The target is a bacterial four helix bundle protein: MEIVRIVYHLTKNWPREEMYGLTAQIRRAAVSIPANLAEGVGRGGPGEIGRFAQIALGSLYELDTLLYLGVELKYVPQTEVMPVRDRLTTLAKRISSFIRYQEDRK

The starting binder is a nanobody, numbered sequentially along its chain: QVKLEESGGGLVQAGGSLRLSCAASGSVDSIFAVGWFRQAPGKEREFVADIYYILDRTYYADSVKGRFTIYRDNYKNTVYLQMNSLKPEDTAVYYCNALLFDNMEYYWGQGTQVTVSS

Structure prediction before any mutation:
Amino acid sequence: MEIVRIVYHLTKNWPREEMYGLTAQIRRAAVSIPANLAEGVGRGGPGEIGRFAQIALGSLYELDTLLYLGVELKYVPQTEVMPVRDRLTTLAKRISSFIRYQEDRK
Amino acid sequence: QVKLEESGGGLVQAGGSLRLSCAASGSVDSIFAVGWFRQAPGKEREFVADIYYILDRTYYADSVKGRFTIYRDNYKNTVYLQMNSLKPEDTAVYYCNALLFDNMEYYWGQGTQVTVSS
Repeated sequence: MEIVRIVYHLTKNWPREEMYGLTAQIRRAAVSIPANLAEGVGRGGPGEIGRFAQIALGSLYELDTLLYLGVELKYVPQTEVMPVRDRLTTLAKRISSFIRYQEDRK
Repeated sequence: QVKLEESGGGLVQAGGSLRLSCAASGSVDSIFAVGWFRQAPGKEREFVADIYYILDRTYYADSVKGRFTIYRDNYKNTVYLQMNSLKPEDTAVYYCNALLFDNMEYYWGQGTQVTVSS
């Protein structure tokens, strides 16, 4: 998942004291997106695929919020975060379309 | 980016078999799922079957269950649709698509014609 690589790079040089704080939370939210998509497929059926895709979407919104907090705390400039948030907007639309597809064939 | 190339279509008599191939190249390690869809003249495109690369989980449209089998060959980066007991109603252009895990974007092939005669 491309977004995970981007987030780990973006948070690479954040303060060391955040390694167990905000940096950990942001990275966990990023990893949760592909992990939940994969878990839905593993459980089987369009219903479970759609349900876990909705959970992945929730992690995406959490990640977006935590990136905003990173900017507010001045760990990263807004100019570096904005392209990532644009990618998250696109990814959210694609995950939502995937959820609708699963619902339509349930 | 992924590029898809379908092959294996053609003309076959009712009751016959065909095997379609969807060969992928490019960023193939990112593929989450490959699916087959079909579109008959004057109809909307409809789902036929897909395979998720996680544990090779497969799903089929009701109209093809028991007759069609989707499977993949990791070494060739190719997904196959084995179509048995073909009916005139199966006549359509068959398209494969790939859903990429990295960006959840779909990539489509150009299609291959399947014609089932009486």

All structures and binding outcomes here are in silico predictions, not measurements.

How would predicted binding shift if the binder took on glutamate in place of Asp102?

Result: It would probably strengthen, and this mutant becomes the incumbent, the best design so far. In the binder's CDR3 loop, Asp102 lies against the target's Met1 and Glu2 and hydrogen-bonds to their backbone. Glutamate gives up the bond to Met1 but gains a salt bridge to the target's Arg5, presumably because its extra carbon carries the charge farther.

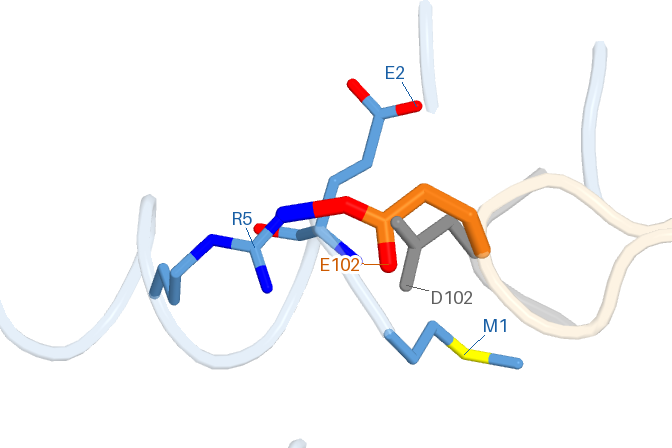
Glutamate (orange) in place of Asp102 (gray), with the target's Met1, Glu2 and Arg5 in blue. Each close-up shows one of several predicted models, with close polar atoms joined by dashes; the text follows the consensus of the predictions, so the two can differ.

Does tyrosine in place of the binder's Asp50 weaken or strengthen its modelled grip?

Result: It weakens it greatly. Asp50, in CDR2, hydrogen-bonds to the target's Tyr101 and forms a salt bridge with its Arg105. The mutant cannot be placed reliably on the target, plausibly because a bulky neutral ring cannot supply that charge pairing.

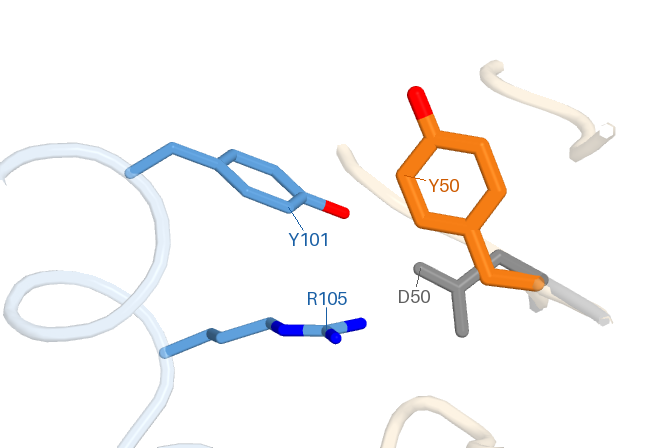
Tyrosine in place of Asp50, overlaid on the incumbent's pose beside target Tyr101 and Arg105.

Does proline in place of the binder's Glu102 improve predicted binding?

Result: No, it is a large regression. Glu102 makes a main-chain hydrogen bond with the target's Glu2 as well as the bridge to Arg5. Proline has neither a backbone NH nor a charge, and it restricts the loop's shape, any of which might explain why no dependable complex emerges.

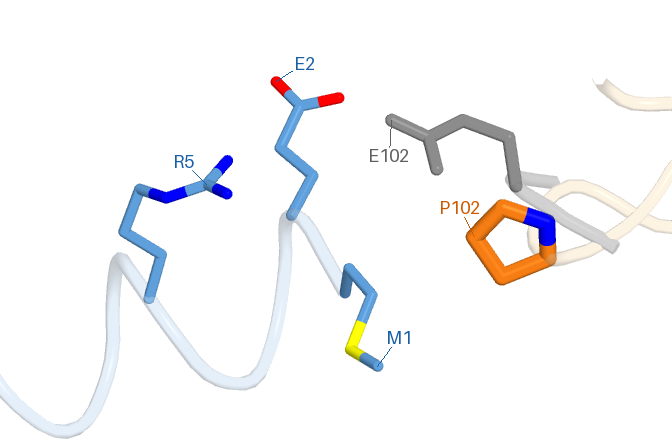
Proline in place of Glu102, with target Met1, Glu2 and Arg5.

With glycine in place of Met104, is the binder expected to be a weaker or stronger partner?

Result: Much weaker, it appears. This CDR3 methionine rests against the target's Leu37, Leu91 and Phe98. Glycine has no side chain to cover that hydrophobic patch, a likely reason the mutant's position becomes uncertain.

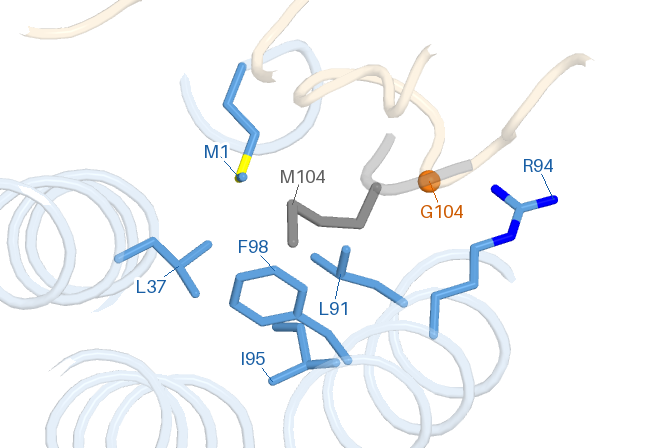
Glycine in place of Met104, overlaid on the incumbent's pose near target Leu37, Leu91 and Phe98.

Does alanine in place of the binder's Tyr52 affect computed binding?

Result: It seems to: binding weakens sharply. Tyr52, in CDR2, sits against the target's Val41, Ile49 and Phe98 and hydrogen-bonds to its Gln102 and Arg105. A methyl group is presumably too short for either job, and the model finds no convincing arrangement.

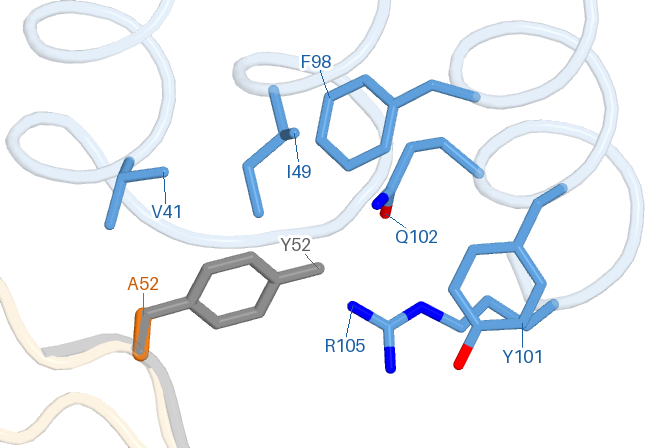
Alanine in place of Tyr52, overlaid on the incumbent's pose among target Val41, Ile49, Phe98, Gln102 and Arg105.

Are arginines in place of the binder's Glu105 and Tyr106 predicted to be affinity-enhancing, affinity-reducing or affinity-neutral?

Result: Strongly affinity-reducing. In CDR3, Glu105 forms a salt bridge with the target's Arg94, while Tyr106 only grazes the target's Phe98. The mutant has no well-defined placement. Added positive charge may be repelled by Arg94, but the two mutations cannot be judged separately.

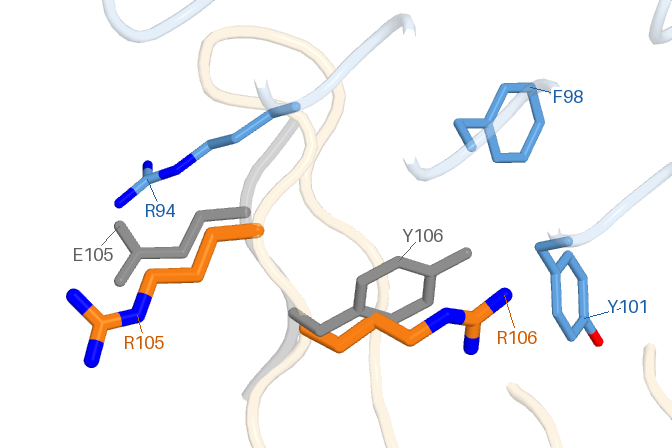
Arginines in place of Glu105 and Tyr106, with target Arg94, Phe98 and Tyr101.

How would modelled binding shift if the binder took on glycine in place of Tyr59?

Result: It would likely weaken a great deal. This CDR2 ring leans on the target's Pro46 and Arg105. Glycine removes that surface and loosens the backbone, which may be why the predicted complex becomes unreliable.

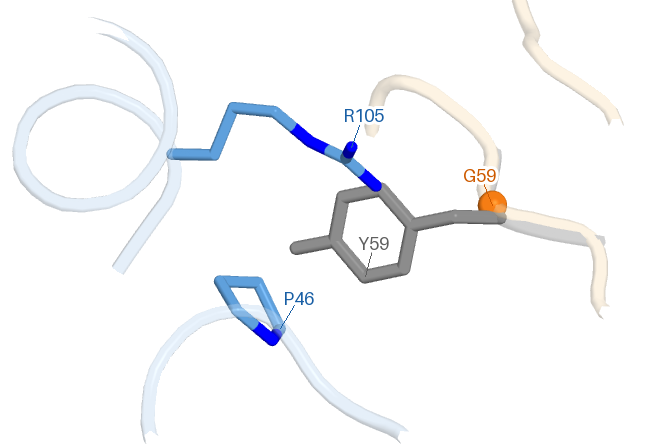
Glycine in place of Tyr59, with target Pro46 and Arg105.

Do phenylalanine in place of Arg57 and methionine in place of Phe101 weaken or strengthen the binder's predicted grip?

Result: They weaken it greatly. Arg57, in CDR2, touches the target's Val41, and Phe101, in CDR3, covers the target's Met1, Pro34 and Leu37. Both replacements could in principle suit nonpolar neighbours, yet the mutant finds no clear seat. The contacts do not reveal which mutation is responsible.

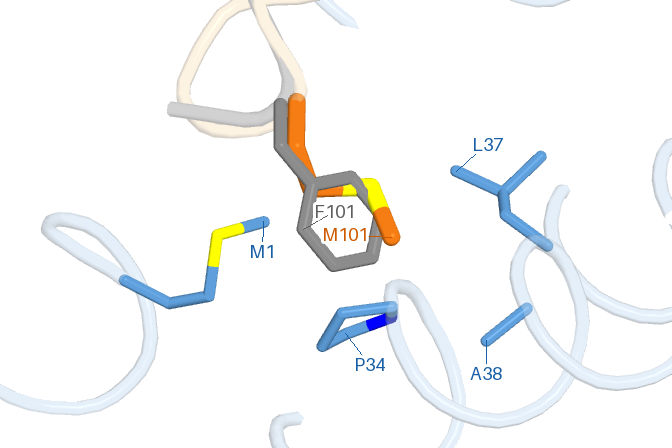
Methionine in place of Phe101, with target Met1, Pro34, Leu37 and Ala38.

Does tryptophan in place of the binder's Tyr52 represent an improvement in computed binding?

Result: No, a steep regression, with no trustworthy binding geometry. Tryptophan is aromatic, but it is broader than tyrosine and lacks the hydroxyl. It may fit poorly among the target's Val41, Ile49 and Phe98 while missing the bonds to Gln102 and Arg105.

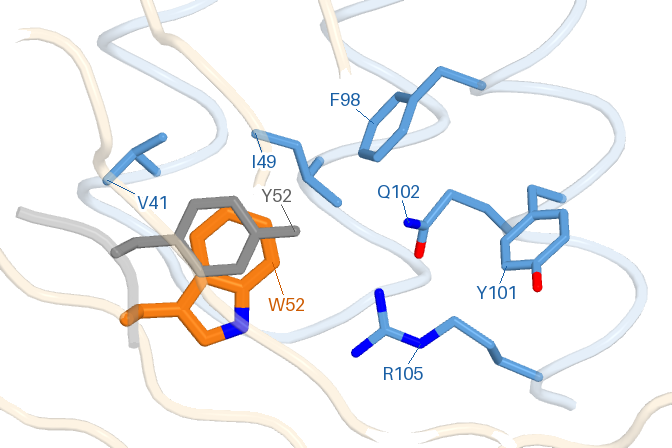
Tryptophan in place of Tyr52, with target Val41, Ile49, Phe98, Gln102 and Arg105.

With glutamine in place of Glu105, is the binder a weaker or stronger partner in the model?

Result: Stronger, it appears, and this mutant becomes the incumbent, keeping Glu102. Glutamine still lies along the target's Arg94, with a hydrogen bond replacing the salt bridge. The contacts alone do not explain the gain, though a neutral amide may cost less to strip of water than a carboxylate.

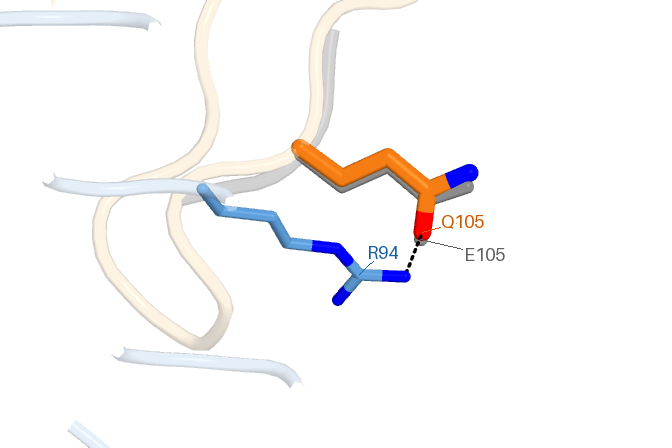
Glutamine in place of Glu105, with target Arg94.

Does isoleucine in place of the binder's Tyr59 affect predicted binding?

Result: It seems to: binding weakens markedly. In the current incumbent, Tyr59 spans the target's Gly45, Pro46, Ile49 and Arg105 and hydrogen-bonds to the Gly45 backbone. Isoleucine retains only Pro46 and Arg105, suggesting that hydrophobicity cannot stand in for tyrosine's reach and polar tip.

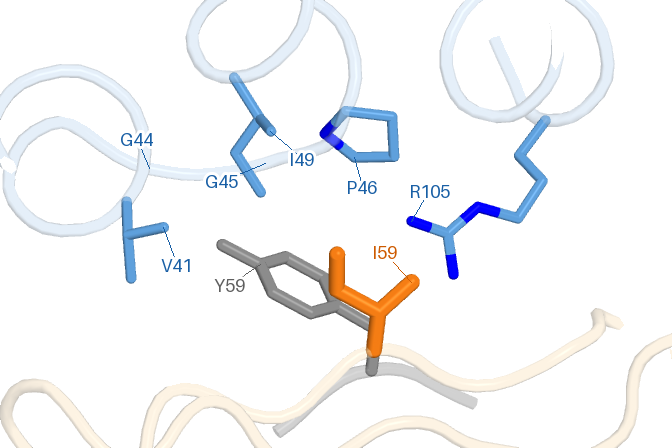
Isoleucine in place of Tyr59, with target Gly45, Pro46, Ile49 and Arg105.

How should the expected effect on affinity be categorised for phenylalanine in place of the binder's Tyr59 together with isoleucine in place of its Glu102?

Result: Strongly affinity-reducing. Phenylalanine preserves the ring's packing but loses the hydrogen bond to the target's Gly45. Isoleucine keeps the main-chain bond with the target's Glu2 but loses the side-chain bond to it, the Met1 contact and the Arg5 salt bridge. The missing polar links probably matter, although neither mutation is isolated.

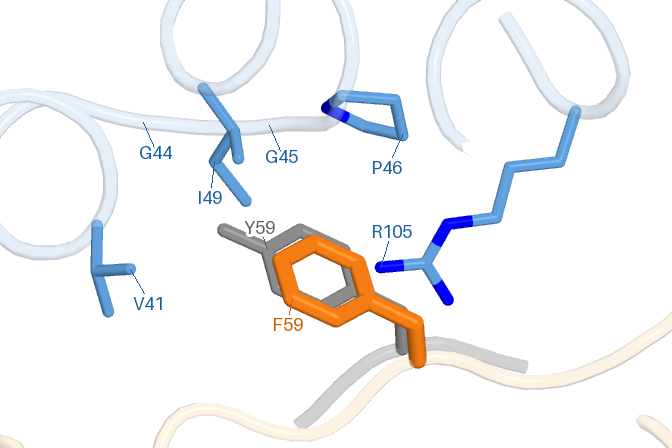
Phenylalanine in place of Tyr59, with target Gly45, Pro46, Ile49 and Arg105.

How would computed binding shift if the binder took on leucine in place of Asp50?

Result: It would likely fall a long way, and the mutant's placement is doubtful. Leucine is nearer aspartate's size than tyrosine is, but cannot bond to the target's Tyr101 or Arg105. Together, the two substitutions suggest that the carboxylate itself is valuable.

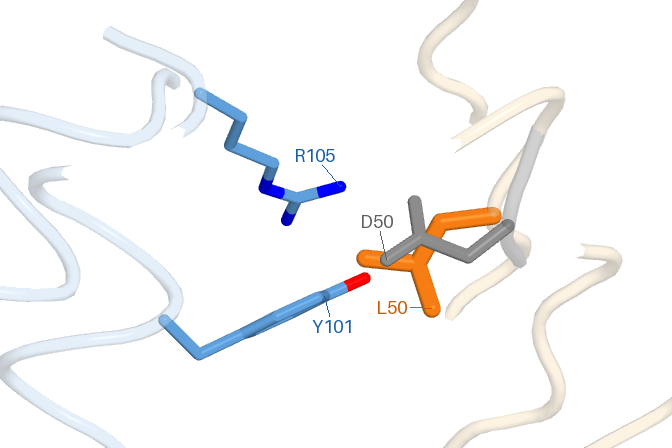
Leucine in place of Asp50, overlaid on the incumbent's pose beside target Tyr101 and Arg105.

Does arginine in place of the binder's Tyr52 weaken or strengthen the expected grip?

Result: It weakens it severely, leaving no credible docked structure. Arginine can donate hydrogen bonds, but it would probably bring positive charge close to the target's Arg105 and cover Val41, Ile49 and Phe98 less well than the ring does.

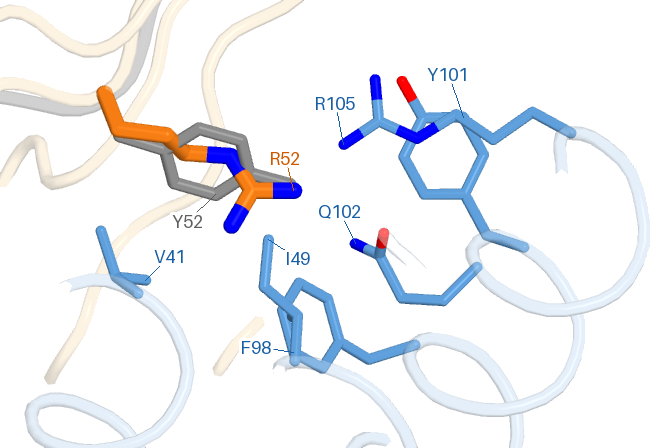
Arginine in place of Tyr52, overlaid on the incumbent's pose among target Val41, Ile49, Phe98 and Arg105.

Is glutamine in place of the binder's Tyr52 an improvement in modelled binding?

Result: No, a major regression, and the model cannot settle on a complex. An uncharged amide could offer hydrogen bonds to the target's Gln102 and Arg105, but is likely too short and too polar to replace the ring against the hydrophobic residues.

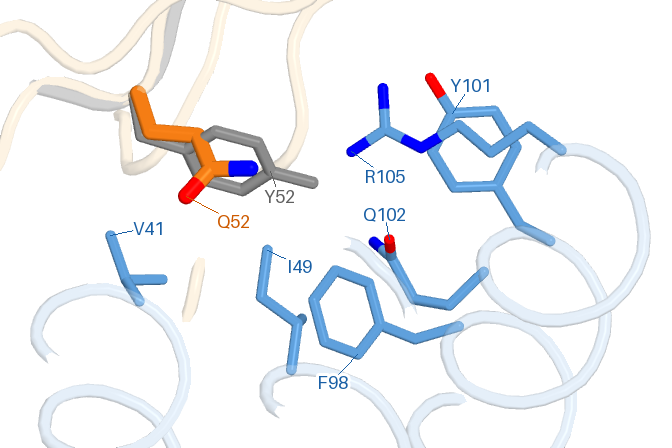
Glutamine in place of Tyr52, overlaid on the incumbent's pose near target Phe98, Gln102 and Arg105.

With methionine in place of Tyr52, is the binder predicted to be a weaker or stronger partner?

Result: Far weaker, it appears, again with an uncertain orientation. Methionine suits the target's Val41, Ile49 and Phe98 chemically, but is flexible and bonds poorly to polar groups. The substitutions here collectively suggest that the site needs tyrosine's combination of ring shape and hydroxyl.

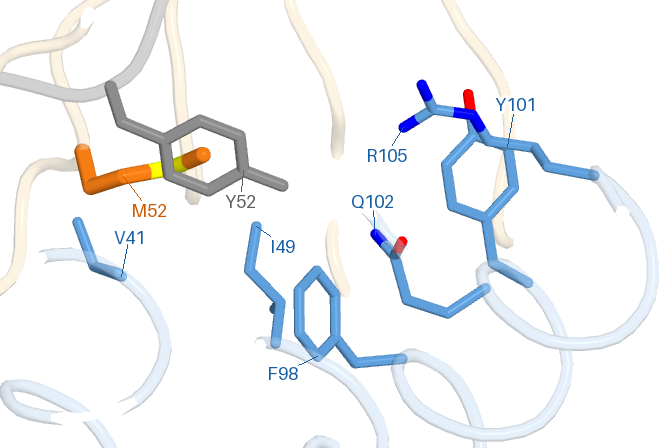
Methionine in place of Tyr52, with target Val41, Ile49, Phe98, Gln102 and Arg105.

Does serine in place of the binder's Asn103 affect computed binding?

Result: It seems to: binding drops considerably. This CDR3 position hydrogen-bonds through its backbone to the target's Arg94, and serine keeps that bond. However, the binder's neighbouring Glu102 loses its salt bridge to the target's Arg5, so asparagine may act indirectly by shaping the loop.

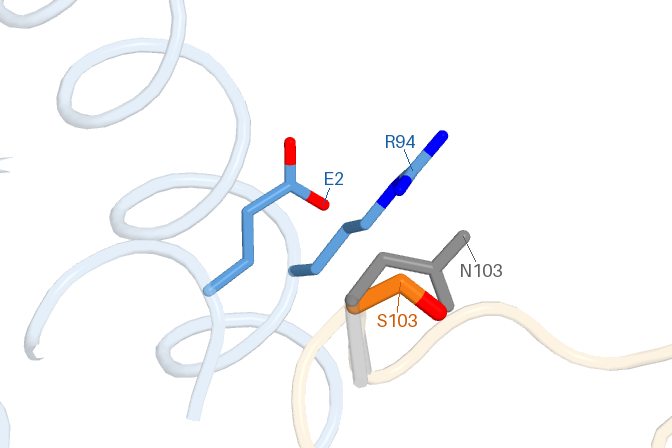
Serine in place of Asn103, with target Glu2 and Arg94.

Is tyrosine in place of the binder's Asn103 expected to enhance affinity, reduce it or leave it alone?

Result: To reduce it greatly. The mutant yields no reliable structure in which to check the backbone bond to the target's Arg94. Since both a smaller and a larger residue fare badly, asparagine's particular backbone preferences may be what counts.

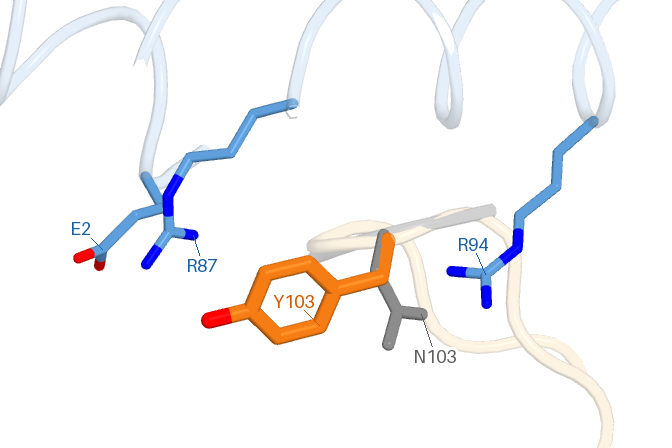
Tyrosine in place of Asn103, with target Glu2, Arg87 and Arg94.

How would predicted binding shift if the binder took on phenylalanine in place of Ala33 and threonine in place of Tyr106?

Result: It would probably strengthen, and this mutant becomes the incumbent. Ala33, in CDR1, has no consistent target contact, whereas phenylalanine reaches the target's Phe98 and Tyr101. Tyr106 only brushes those rings, and threonine makes no steady contact. The binder's Met104 also gains contact with the target's Met1 and Arg94. Fuller aromatic packing is a plausible cause, but the credit belongs to the pair.

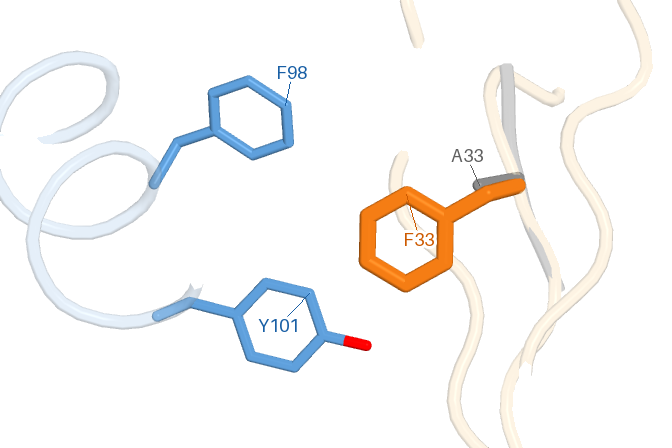
Phenylalanine in place of Ala33, with target Phe98 and Tyr101.

This last incumbent is the best design overall, carrying Phe33, Glu102, Gln105 and Thr106: QVKLEESGGGLVQAGGSLRLSCAASGSVDSIFFVGWFRQAPGKEREFVADIYYILDRTYYADSVKGRFTIYRDNYKNTVYLQMNSLKPEDTAVYYCNALLFENMQTYWGQGTQVTVSS

Its predicted binding is far better than the starting binder's, although the modelled interface is only moderately confident.

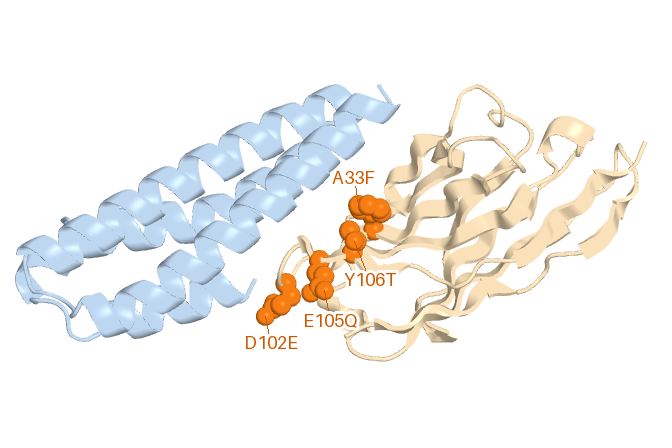
The final complex, with the target pale blue, the binder pale orange and side chains that differ from the start as orange spheres.

The predictions favor a binder that covers the target's hydrophobic surface around Leu37, Val41, Ile49, Leu91 and Phe98 with substantial side chains. The binder's Tyr52 and Met104 fill this role, supported by Phe32 and Phe101. Phenylalanine at binder position 33, tested only alongside Thr106, extends the coverage over the target's Phe98 and Tyr101.

Around that surface, the predictions favor specific polar partners. The binder's Asp50 meets the target's Arg105, Tyr52 bonds to the target's Gln102, and Tyr59 reaches the target's Gly45 backbone. In CDR3, glutamate at 102 is long enough to reach the target's Arg5, asparagine at 103 seems to support the loop, and neutral glutamine at 105 is preferred to glutamate beside the target's Arg94.

They disfavor every tested replacement for the binder's Asp50, Tyr52, Tyr59 and Asn103, along with proline at 102, glycine at 104 and paired arginines at 105 and 106.